Substitutions in an antibody against TFB5

The binder covers a surface of TFB5 that runs from its N-terminal segment, across a small set of strands and onto a neighbouring helix, mixing hydrophobic side chains, charged groups and exposed backbone. The target is the fungal general transcription and DNA repair factor IIH subunit TFB5, and the binder is an antibody Fv. Every structure and outcome here reflects how a predictive model sees the interface, and none comes from an experiment.

Target sequence: MVKAVKGVVVECDSSVKMIILGLNEKGQFIIEDLDETHVFVDASCVDQLRLDIDEILNENTYKVEESK

Starting binder: VH: DVQLVESGGGLVQPGGSRKLSCAASGFTFSDYDMHWVRQAPEMGLEWVAYIKTDGKNKYYGDTVKGRFTISRDNPKNTLFLQMTSLRSEDTAMYYCARDDNVDIRKPIGMGYWGQGTSVTVSS VL: NIMLTQSPSSLAVSAGERVTMSCKSTQSDPGIRVVNLPIAWYQQKPGQSPKLLIYWTSNRYSGVPDRFTGSGSGTDFTLTINSVQPEDLAVYYCHQAVVPQTFGGGTKLEIK

Folding the sequences together gives this model.
């Protein structure tokens, strides 16, 4: 039985949507897949979702260490 | 009648620790998510922490993350806030609040609040 | 993170007047935008704990007089008091429930 969970609609472009679908395979934060640019997710998970998306989108943003 | 009573506040030194309690009565405590919200003197409200009914899913405001721990003892109808590494900025009235959300698509919010317990962090 | 900006920061009106106060949201994170923010309004009278007035933008909480109305959509939200009473002296806060949850800075209402 689902206990009351606050859900929100997240808007994104289609490429970010694919990232979100991939992340959901382990986290299961999606309540309902709405359309190509919208998904209904657990409101408590949005912060972590943003961090995970940002990490993926910026994976080569900084080169901190160079090999010899 | 729904009642929330905070306790455990008082004067504490910077870097110190303090555990706040919130005793709940008049409702089935284990059915409701719970919050801590604080208010510094002459300031606005700041959301501090949130815990889901099972006591496992916990969420924190950025200013307290890593220093504060929310917990609950459902059999004893009690909510807790363990505070560590206290700073002067943590000086506030601390409220516990019940999350009344029973509809996933139409969240209600914090319908019941305690009277608060005061924490003063003074050098 | 989602920030809430309330305006005005304070105002004073005579009893019986209509009051409107604003809450505006901004989201700075790239990639996603929350489009149906769960906005609530809280009233805090001097020396008291906050009380829930309005949830989900426009729904009055139990026991709240019908002179309090909420409205808005997208990023712009409004609390209106249609005929202000002396007991409405309070600070009014908007709130959003996406983690990390946030309150606006408040609007202080005084009665002349």
């Amino acid at each position: 039985m689902v206990k009351a969970v606050k859900g929100v609609v997240v808007e994104c472009d289609s490429s970010v949507k694919m990232i979100i679908l991939g992340l959901n395979e382990k986290g299961q934060f999606i309540i309902e897949d709405l359309d190509e640019t919208h998904v209904f997710v657990d409101a408590s998970c949005v912060d972590q979702l943003r961090l995970d998306i940002d990490e993926i989108l910026n994976e080569n943003t900084y080169k901190v260490e160079e090999s010899k | 009648d729904v009642q929330l009573v905070e306790s455990g506040g008082g004067l504490v030194q910077p870097g110190g620790s303090r555990k706040l309690s919130c005793a709940a009565s008049g409702f089935t405590f284990s059915d409701y998510d719970m919050h801590w919200v604080r208010q510094a003197p002459e300031m606005g409200l700041e959301w501090v922490a949130y815990i889901k009914t099972d006591g496992k899913n916990k969420y924190y405001g950025d200013t307290v993350k890593g220093r504060f721990t929310i917990s609950r003892d459902n059999p004893k109808n009690t909510l807790f806030l363990q505070m560590t590494s206290l700073r002067s900025e943590d000086t506030a009235m601390y409220y516990c609040a019940r999350d009344d959300n029973v509809d996933i698509r139409k969240p209600i919010g914090m319908g019941y609040w305690g009277q608060g317990t005061s924490v003063t962090v003074s050098s | 993170n989602i920030m809430l900006t309330q305006s005005p920061s304070s105002l004073a009106v005579s009893a019986g007047e209509r009051v409107t106060m604003s809450c505006k949201s901004t989201q700075s994170d790239p990639g996603i935008r929350v489009v149906n923010l769960p906005i609530a309004w809280y009233q805090q009278k001097p020396g008291q704990s906050p009380k829930l007035l309005i949830y989900w933008t426009s729904n009055r909480y139990s026991g709240v007089p019908d002179r309090f109305t909420g409205s808005g959509s997208g990023t712009d939200f409004t609390l209106t008091i249609n005929s202000v009473q002396p007991e409405d002296l309070a600070v009014y806060y908007c709130h959003q429930a996406v983690v990390p949850q946030t309150f606006g800075g408040g609007t202080k209402l005084e009665i002349k």

H: and L: mark residues of the binder's heavy and light chains, each numbered sequentially, and residues without a prefix belong to the target. Each mutant is compared with the parent, meaning the best design so far.

Mutant 1. Problem: In CDR-H3, H:Arg105 forms a salt bridge with Glu32 and rests against Phe40. What follows from changing H:arginine 105 to tyrosine? Solution: The substitution is predicted to boost binding, and the mutant becomes the parent. The salt bridge is gone, while H:Tyr105 keeps the contact with Phe40. An aromatic ring probably suits this phenylalanine well enough to outweigh the lost charge pair.

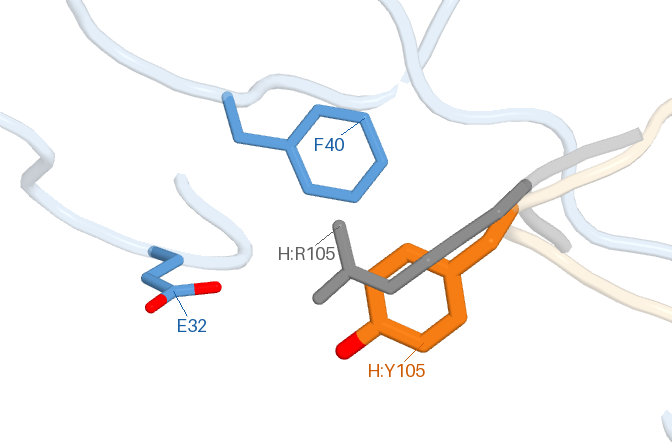
H:arginine 105 to tyrosine beside Glu32 and Phe40, with the old side chain in gray, the new one in orange and target residues in blue. Each close-up shows one of several predicted models, with close polar atoms joined by dashes; the text follows the consensus of the predictions, so the two can differ.

Mutant 2. Problem: H:Asp99, also in CDR-H3, pairs with the positive charge of Lys6. How does H:aspartate 99 to isoleucine fare? Solution: It is predicted to bind far worse, and the parent stays. The model cannot place the mutant on the target with confidence. Isoleucine has nothing to offer a lysine's charge, so the salt bridge is likely an important anchor.

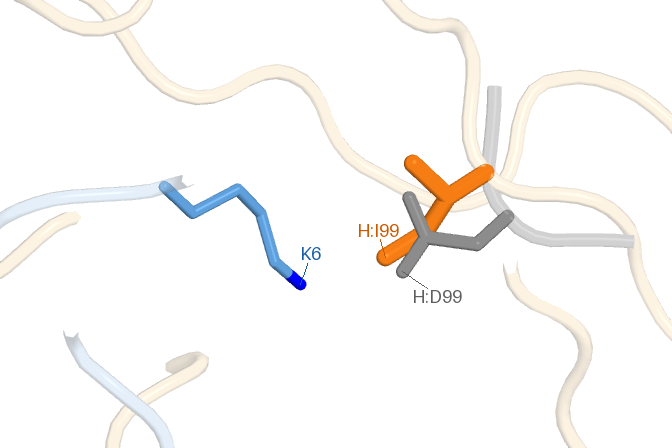
H:aspartate 99 to isoleucine, shown with Lys6.

Mutant 3. Problem: L:Ile32 in CDR-L1 nestles among Val10, Leu49, Arg50 and Ile53. What does L:isoleucine 32 to leucine do? Solution: Predicted binding is about the same, so isoleucine is retained. Leucine keeps three of these partners, loses Ile53 and adds a backbone hydrogen bond to Arg50, while H:Ile104 picks up contact with Ile31. This largely hydrophobic site seems to accept either isomer.

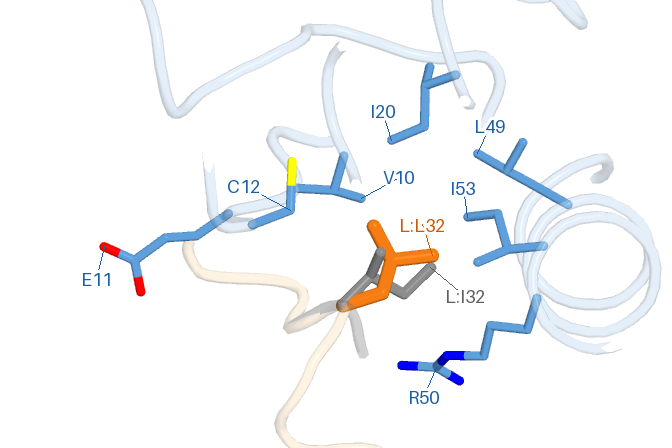
L:isoleucine 32 to leucine amid Val10, Leu49, Arg50, Ile53 and nearby residues.

Mutant 4. Problem: L:Gln101 in CDR-L3 only grazes Lys6. What is the effect of L:glutamine 101 to aspartate? Solution: The mutant outperforms the parent in silico and replaces it. L:Asp101 makes no consistent contact with the target, so direct contacts do not explain the gain. A negative charge in the vicinity of Lys6 may help, but that is conjecture.

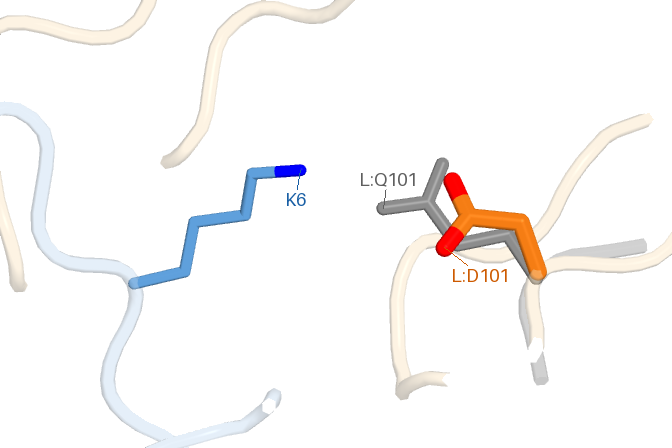
L:glutamine 101 to aspartate, shown with Lys6.

Mutant 5. Problem: H:Asp103 in CDR-H3 brushes Val5, and L:Pro100 in CDR-L3 lies against Asp47. What happens with H:aspartate 103 to serine plus L:proline 100 to tyrosine? Solution: The modelled interface deteriorates sharply, and neither substitution is kept. No reliable binding arrangement emerges. Replacing a compact, rigid proline with a large ring could disturb CDR-L3, although the serine may also be responsible.

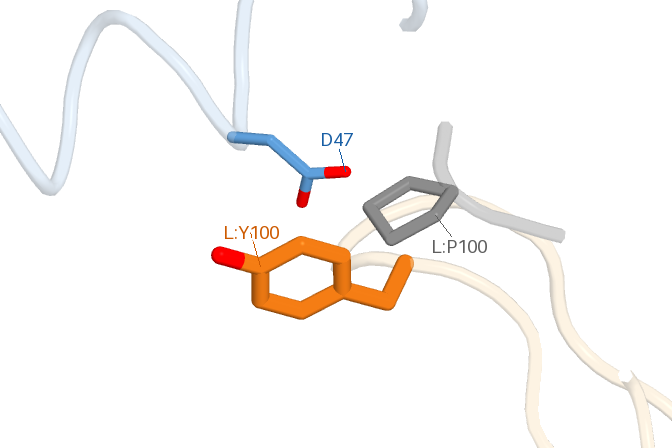
L:proline 100 to tyrosine next to Asp47.

Mutant 6. Problem: H:Pro107 in CDR-H3 leans on Lys6. How does the design respond to H:proline 107 to isoleucine? Solution: Predicted binding is essentially unchanged, and proline stays. Isoleucine leans on Lys6 too, and L:Val34 gains contact with Val46. A modest nonpolar side chain appears sufficient here, with no strict need for the proline ring.

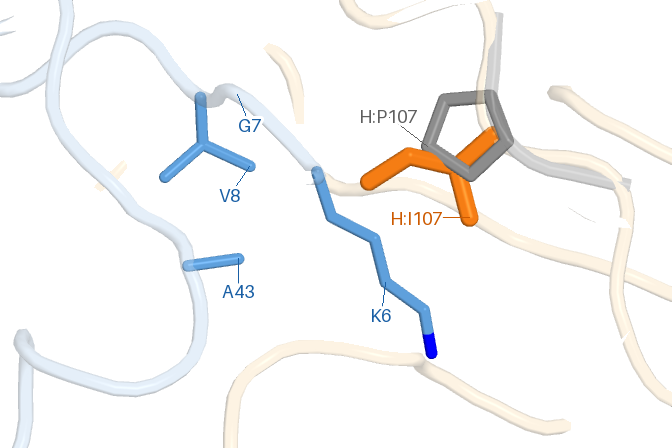
H:proline 107 to isoleucine with Lys6, Gly7, Val8 and Ala43.

Mutant 7. Problem: H:Tyr59 in CDR-H2 both touches and hydrogen-bonds to Ser44, while H:Asn101 in CDR-H3 bonds to the Val5 backbone and lies along Lys6. What comes of H:tyrosine 59 to serine with H:asparagine 101 to arginine? Solution: This is a far poorer predicted binder, and it is set aside. Its position on the target is uncertain. Serine may be too short to replace the tyrosine, and arginine would bring a positive charge close to Lys6, but the two effects cannot be separated.

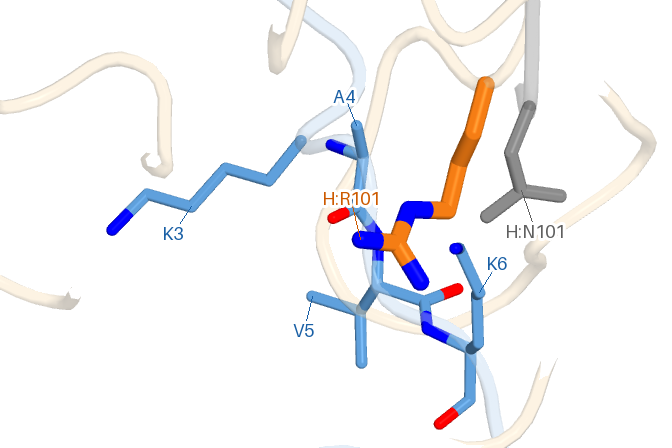
H:asparagine 101 to arginine, overlaid on the parent's pose beside Lys3, Ala4, Val5 and Lys6.

Mutant 8. Problem: H:Tyr59 meets Ser44, and L:Ala97 in CDR-L3 is in faint contact with Lys6 and Ala43. What about H:tyrosine 59 to arginine with L:alanine 97 to histidine? Solution: The mutant underperforms heavily in silico, leaving the parent in place. H:Arg59 bonds to the Ser44 backbone and forms a salt bridge with Asp47, while L:His97 remains marginal. H:Tyr50 also reaches Ser44, and L:Val99 gains a backbone hydrogen bond with Asp47. These additions do not explain the decline, which may reflect the lost tyrosine ring or crowding by histidine.

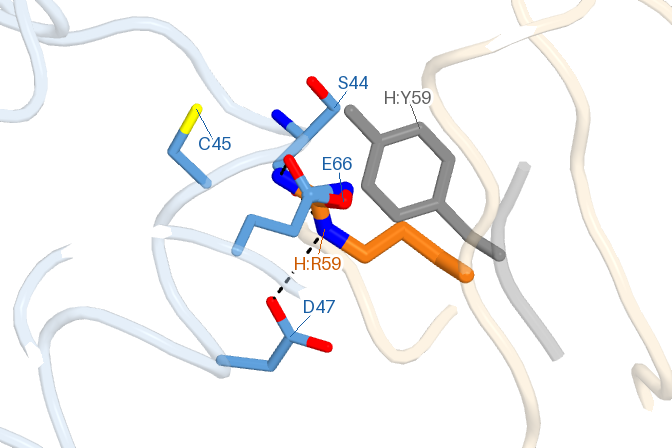
H:tyrosine 59 to arginine with Ser44, Cys45, Asp47 and Glu66.

Mutant 9. Problem: H:Ile104 in CDR-H3 touches Val5 and pairs backbone to backbone with Gly7, and L:Val34 in CDR-L1 sits on Val8. How do H:isoleucine 104 to tyrosine and L:valine 34 to isoleucine perform together? Solution: They are predicted to diminish binding and are dropped. H:Tyr104 adds Ile31, Phe40 and a backbone bond with Val5, and L:Ile34 adds Val46, but L:Ile32 loses Ile53. The extra bulk may shift the loops from their preferred fit, so a wider contact area need not be a better one.

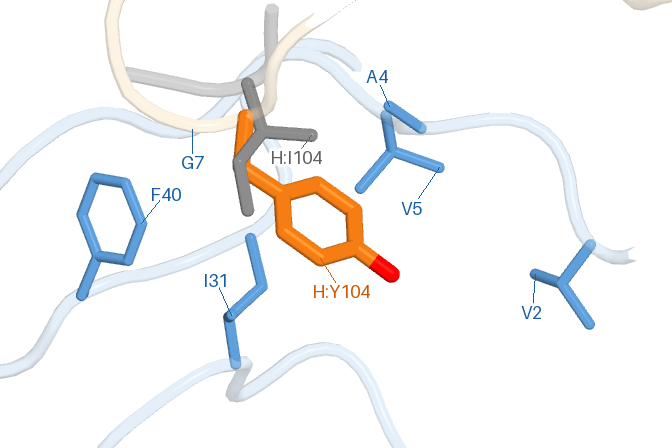
H:isoleucine 104 to tyrosine among Val5, Gly7, Ile31, Phe40 and their neighbours.

Mutant 10. Problem: H:Asp33 in CDR-H1 scarcely reaches Ala4, whereas L:Ile32 contacts Val10, Leu49, Arg50 and Ile53. What results from H:aspartate 33 to phenylalanine and L:isoleucine 32 to asparagine? Solution: The mutant is predicted to bind much worse, and the parent stands. The antibody docks differently, with H:Phe33 on Gly27 and Gln28, and L:Asn32 touching Ile56 and bonding to Asn60. A polar amide plausibly fails to hold the hydrophobic site, though the phenylalanine could also drive the move.

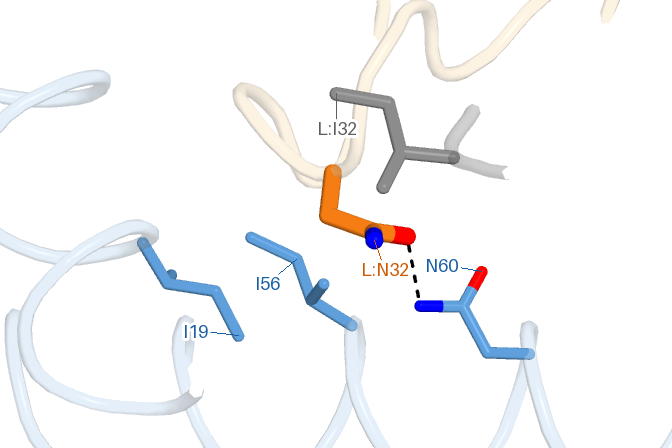
L:isoleucine 32 to asparagine near Ile19, Ile56 and Asn60, with the parent overlaid on the mutant's pose.

Mutant 11. Problem: H:Lys52 in CDR-H2 forms a salt bridge with Asp42 and a hydrogen bond to Ser44, and H:Ile104 engages Val5 and the Gly7 backbone. What do H:lysine 52 to arginine and H:isoleucine 104 to threonine do? Solution: The modelled interface improves, and both are carried forward. H:Arg52 leaves the old partners for the Lys3 backbone. H:Thr104 keeps Val5 and Gly7, adds a hydrogen bond to the Val5 backbone and touches Phe40. H:Asp99 and H:Asn101 also gain bonds to Lys3, and H:Asn101 to the Ala4 backbone. The pair probably helps by securing the N-terminal segment through hydrogen bonds, though neither substitution can be credited alone.

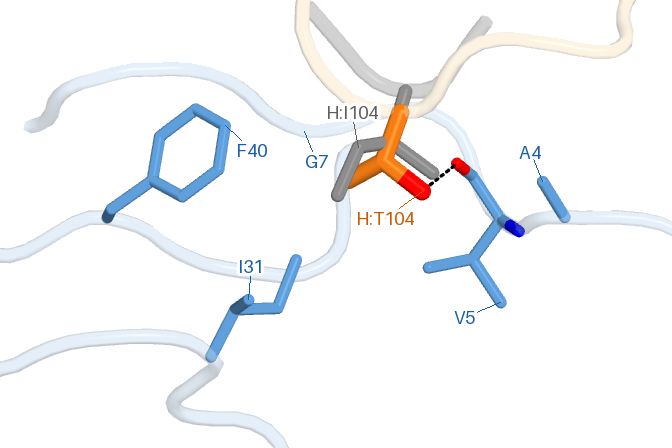
H:isoleucine 104 to threonine with Ala4, Val5, Gly7, Ile31 and Phe40.

Mutant 12. Problem: H:Asp33 now lies against Lys3, and H:Asn101 bonds to Lys3 and Ala4 while touching Lys6. What is the outcome of H:aspartate 33 to serine with H:asparagine 101 to arginine? Solution: Predicted binding is greatly diminished, so both are discarded. The model finds no convincing placement. Removing an acid and adding a base near two lysines is likely unfavorable. The result echoes mutant 7, although H:Arg101 has a companion substitution in both.

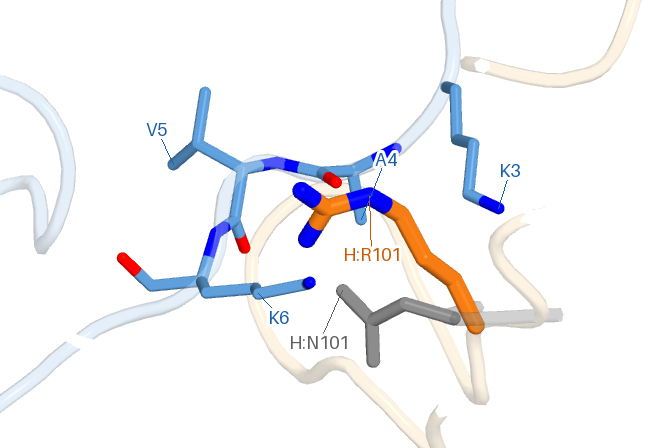
H:asparagine 101 to arginine, superposed on the parent's pose near Lys3, Ala4, Val5 and Lys6.

Mutant 13. Problem: H:Ile108 in CDR-H3 hardly touches Lys6, and L:Val34 contacts Val8 and Val46. How does H:isoleucine 108 to glutamate fare alongside L:valine 34 to methionine? Solution: The mutant is a much poorer predicted binder and is not kept. H:Glu108 finds no lasting target partner, and L:Met34 touches the same two valines. The contacts leave the loss unexplained; perhaps the isoleucine supports its own loop, or methionine fits less snugly.

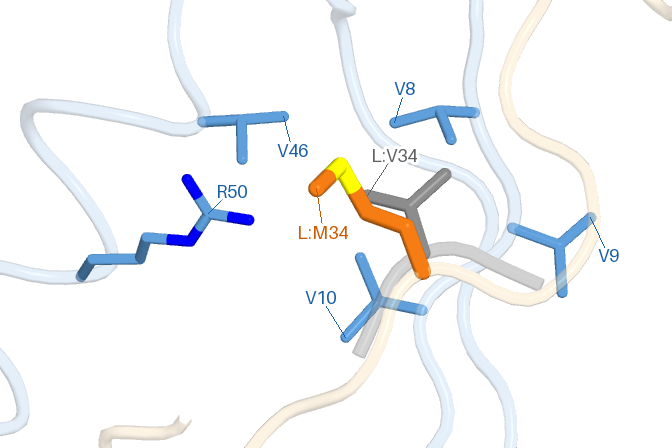
L:valine 34 to methionine with Val8, Val9, Val10, Val46 and Arg50.

Mutant 14. Problem: H:Pro107 rests on Lys6, while L:Val99 in CDR-L3 touches Ser44 and pairs with the Ala43 backbone. What follows from H:proline 107 to tyrosine and L:valine 99 to arginine? Solution: The modelled interface deteriorates severely, and the parent remains. No dependable complex is obtained. Position H:107 tolerates isoleucine, but both new side chains here are much larger than the originals, and either might crowd the interface.

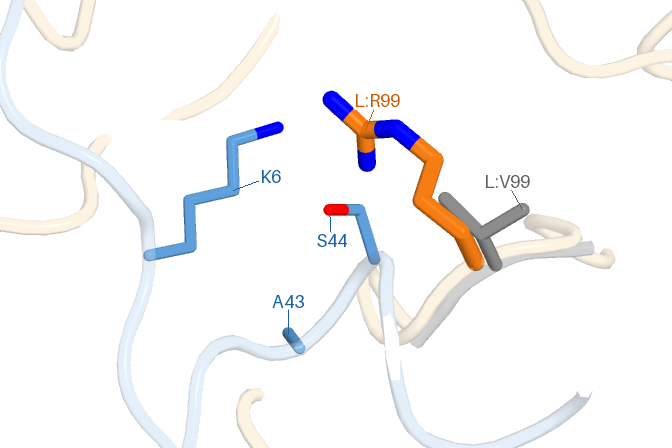
L:valine 99 to arginine, overlaid on the parent's pose with Lys6, Ala43 and Ser44.

Mutant 15. Problem: H:Asn101 engages Lys3, Ala4 and Lys6, and L:Ile32 occupies the site between Val10 and the helix. What happens on changing H:asparagine 101 to aspartate and L:isoleucine 32 to threonine? Solution: The mutant falls far below the parent in silico and is dropped. H:Asp101 only skims Val2, Lys3 and Ala4. L:Thr32 trades its hydrophobic contacts for a hydrogen bond to Arg50, and L:Val34 loses Val46. Either change could be costly: aspartate lacks the amide's hydrogen bond donor, and threonine is smaller and more polar than isoleucine.

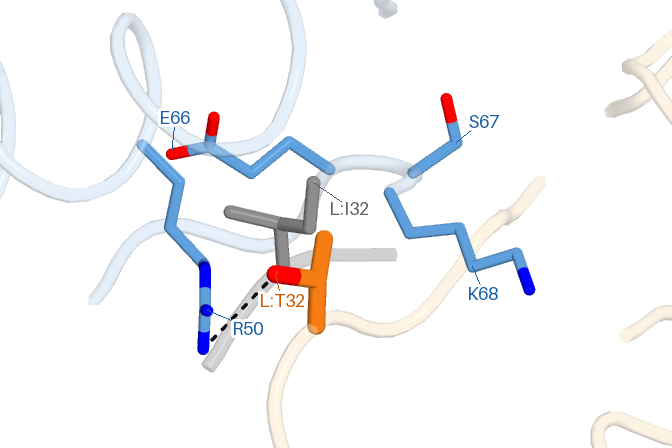
L:isoleucine 32 to threonine with Arg50, Glu66, Ser67 and Lys68, the parent being overlaid on the mutant's pose.

Mutant 16. Problem: In CDR-L1, L:Gly31 lightly touches Glu11, Cys12 and Val16, and L:Arg33 holds Glu11 by a salt bridge and a backbone pairing. What do L:glycine 31 to tyrosine and L:arginine 33 to tyrosine bring? Solution: The mutant is predicted to bind better and becomes the parent. L:Tyr31 lies across Val16, Ile53 and Leu57, and L:Tyr33 keeps only the backbone pairing. L:Val34 loses Val46, and L:Asn36 loses Val8 and its bond to Val9. Covering the hydrophobic helical patch plausibly outweighs these losses, though the tyrosines are not tested separately.

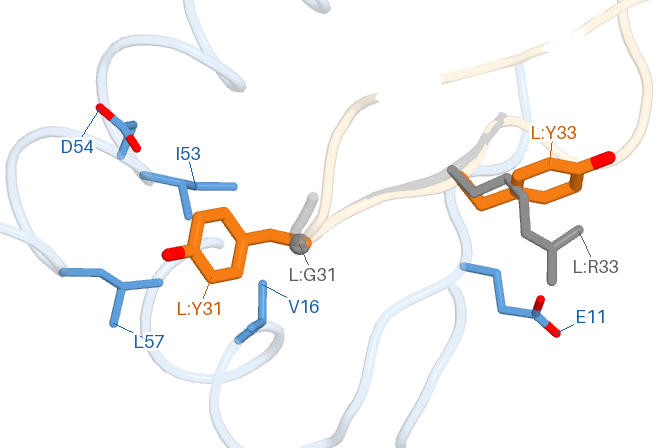
L:glycine 31 to tyrosine and L:arginine 33 to tyrosine with Glu11, Val16, Ile53, Asp54 and Leu57.

Mutant 17. Problem: H:Tyr105 sits against Phe40, and L:Pro100 against Asp47. What is the effect of H:tyrosine 105 to glutamine with L:proline 100 to tyrosine? Solution: The pair is predicted to diminish binding greatly, and the parent is kept. H:Gln105 leaves Phe40 and merely grazes Ala4, Val5 and Lys6. L:Tyr100 still touches Asp47 and adds a backbone bond to it. H:Tyr59 slides from Ser44 to Asp47, H:Asp33 loses Lys3, L:Val99 reaches Arg50, and L:Asp29 forms a salt bridge with Arg50. The heavy chain appears to lose its footing, and either substitution could be the cause.

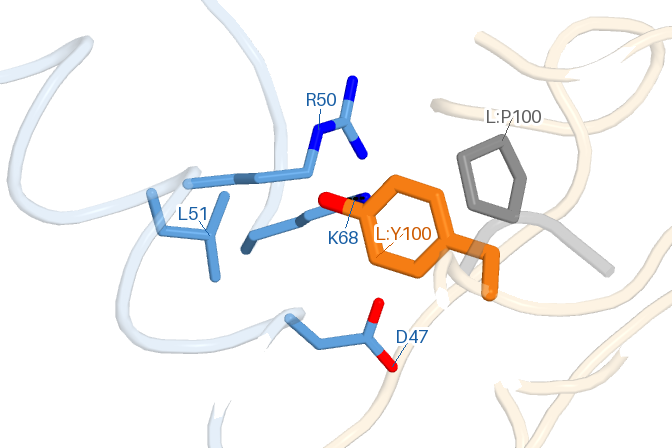
L:proline 100 to tyrosine with Asp47, Arg50, Leu51 and Lys68, the parent being superposed on the mutant's pose.

The best design overall is mutant 16, a far better predicted binder than the starting antibody, with a confidently modelled interface. It carries H:Arg52, H:Thr104, H:Tyr105, L:Tyr31, L:Tyr33 and L:Asp101.

Final binder: VH: DVQLVESGGGLVQPGGSRKLSCAASGFTFSDYDMHWVRQAPEMGLEWVAYIRTDGKNKYYGDTVKGRFTISRDNPKNTLFLQMTSLRSEDTAMYYCARDDNVDTYKPIGMGYWGQGTSVTVSS VL: NIMLTQSPSSLAVSAGERVTMSCKSTQSDPYIYVVNLPIAWYQQKPGQSPKLLIYWTSNRYSGVPDRFTGSGSGTDFTLTINSVQPEDLAVYYCHQAVVPDTFGGGTKLEIK

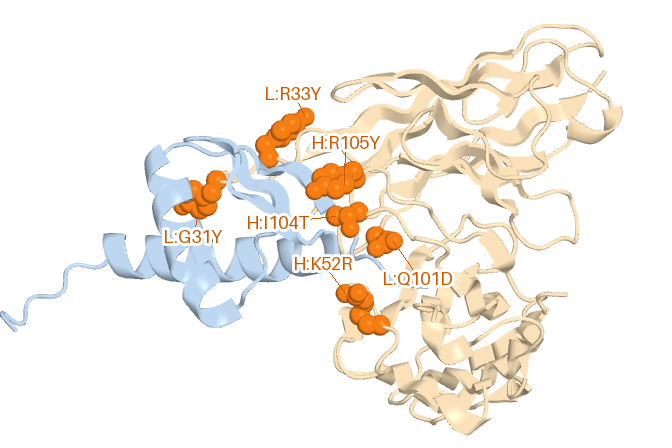
The whole final complex, with the target in pale blue, the binder in pale orange and side chains that differ from the start as orange spheres.

At the target's N-terminal segment, the predictions favor compact polar side chains: H:Asp99 to pair with Lys6, and H:Asn101 and H:Thr104 to hydrogen-bond with the backbone. On the hydrophobic surfaces they favor an aromatic H:105 against Phe40, isoleucine or leucine at L:32 against Val10 and Leu49, and, as part of a pair, tyrosine at L:31 over Val16, Ile53 and Leu57. The best design also retains backbone pairing with Gly7, Val9, Glu11 and Ala43, with H:Tyr59 on Ser44 and L:Pro100 on Asp47. Aspartate is favored at L:101, and proline or isoleucine at H:107.

The salt bridges to Glu11, Glu32 and Asp42 appear dispensable, whereas losing the one to Lys6 is strongly disfavored. On the less certain evidence of paired substitutions, the predictions also argue against arginine at H:101, polar residues at L:32, replacement of H:Tyr59, and added bulk at L:34, H:104 or along CDR-L3.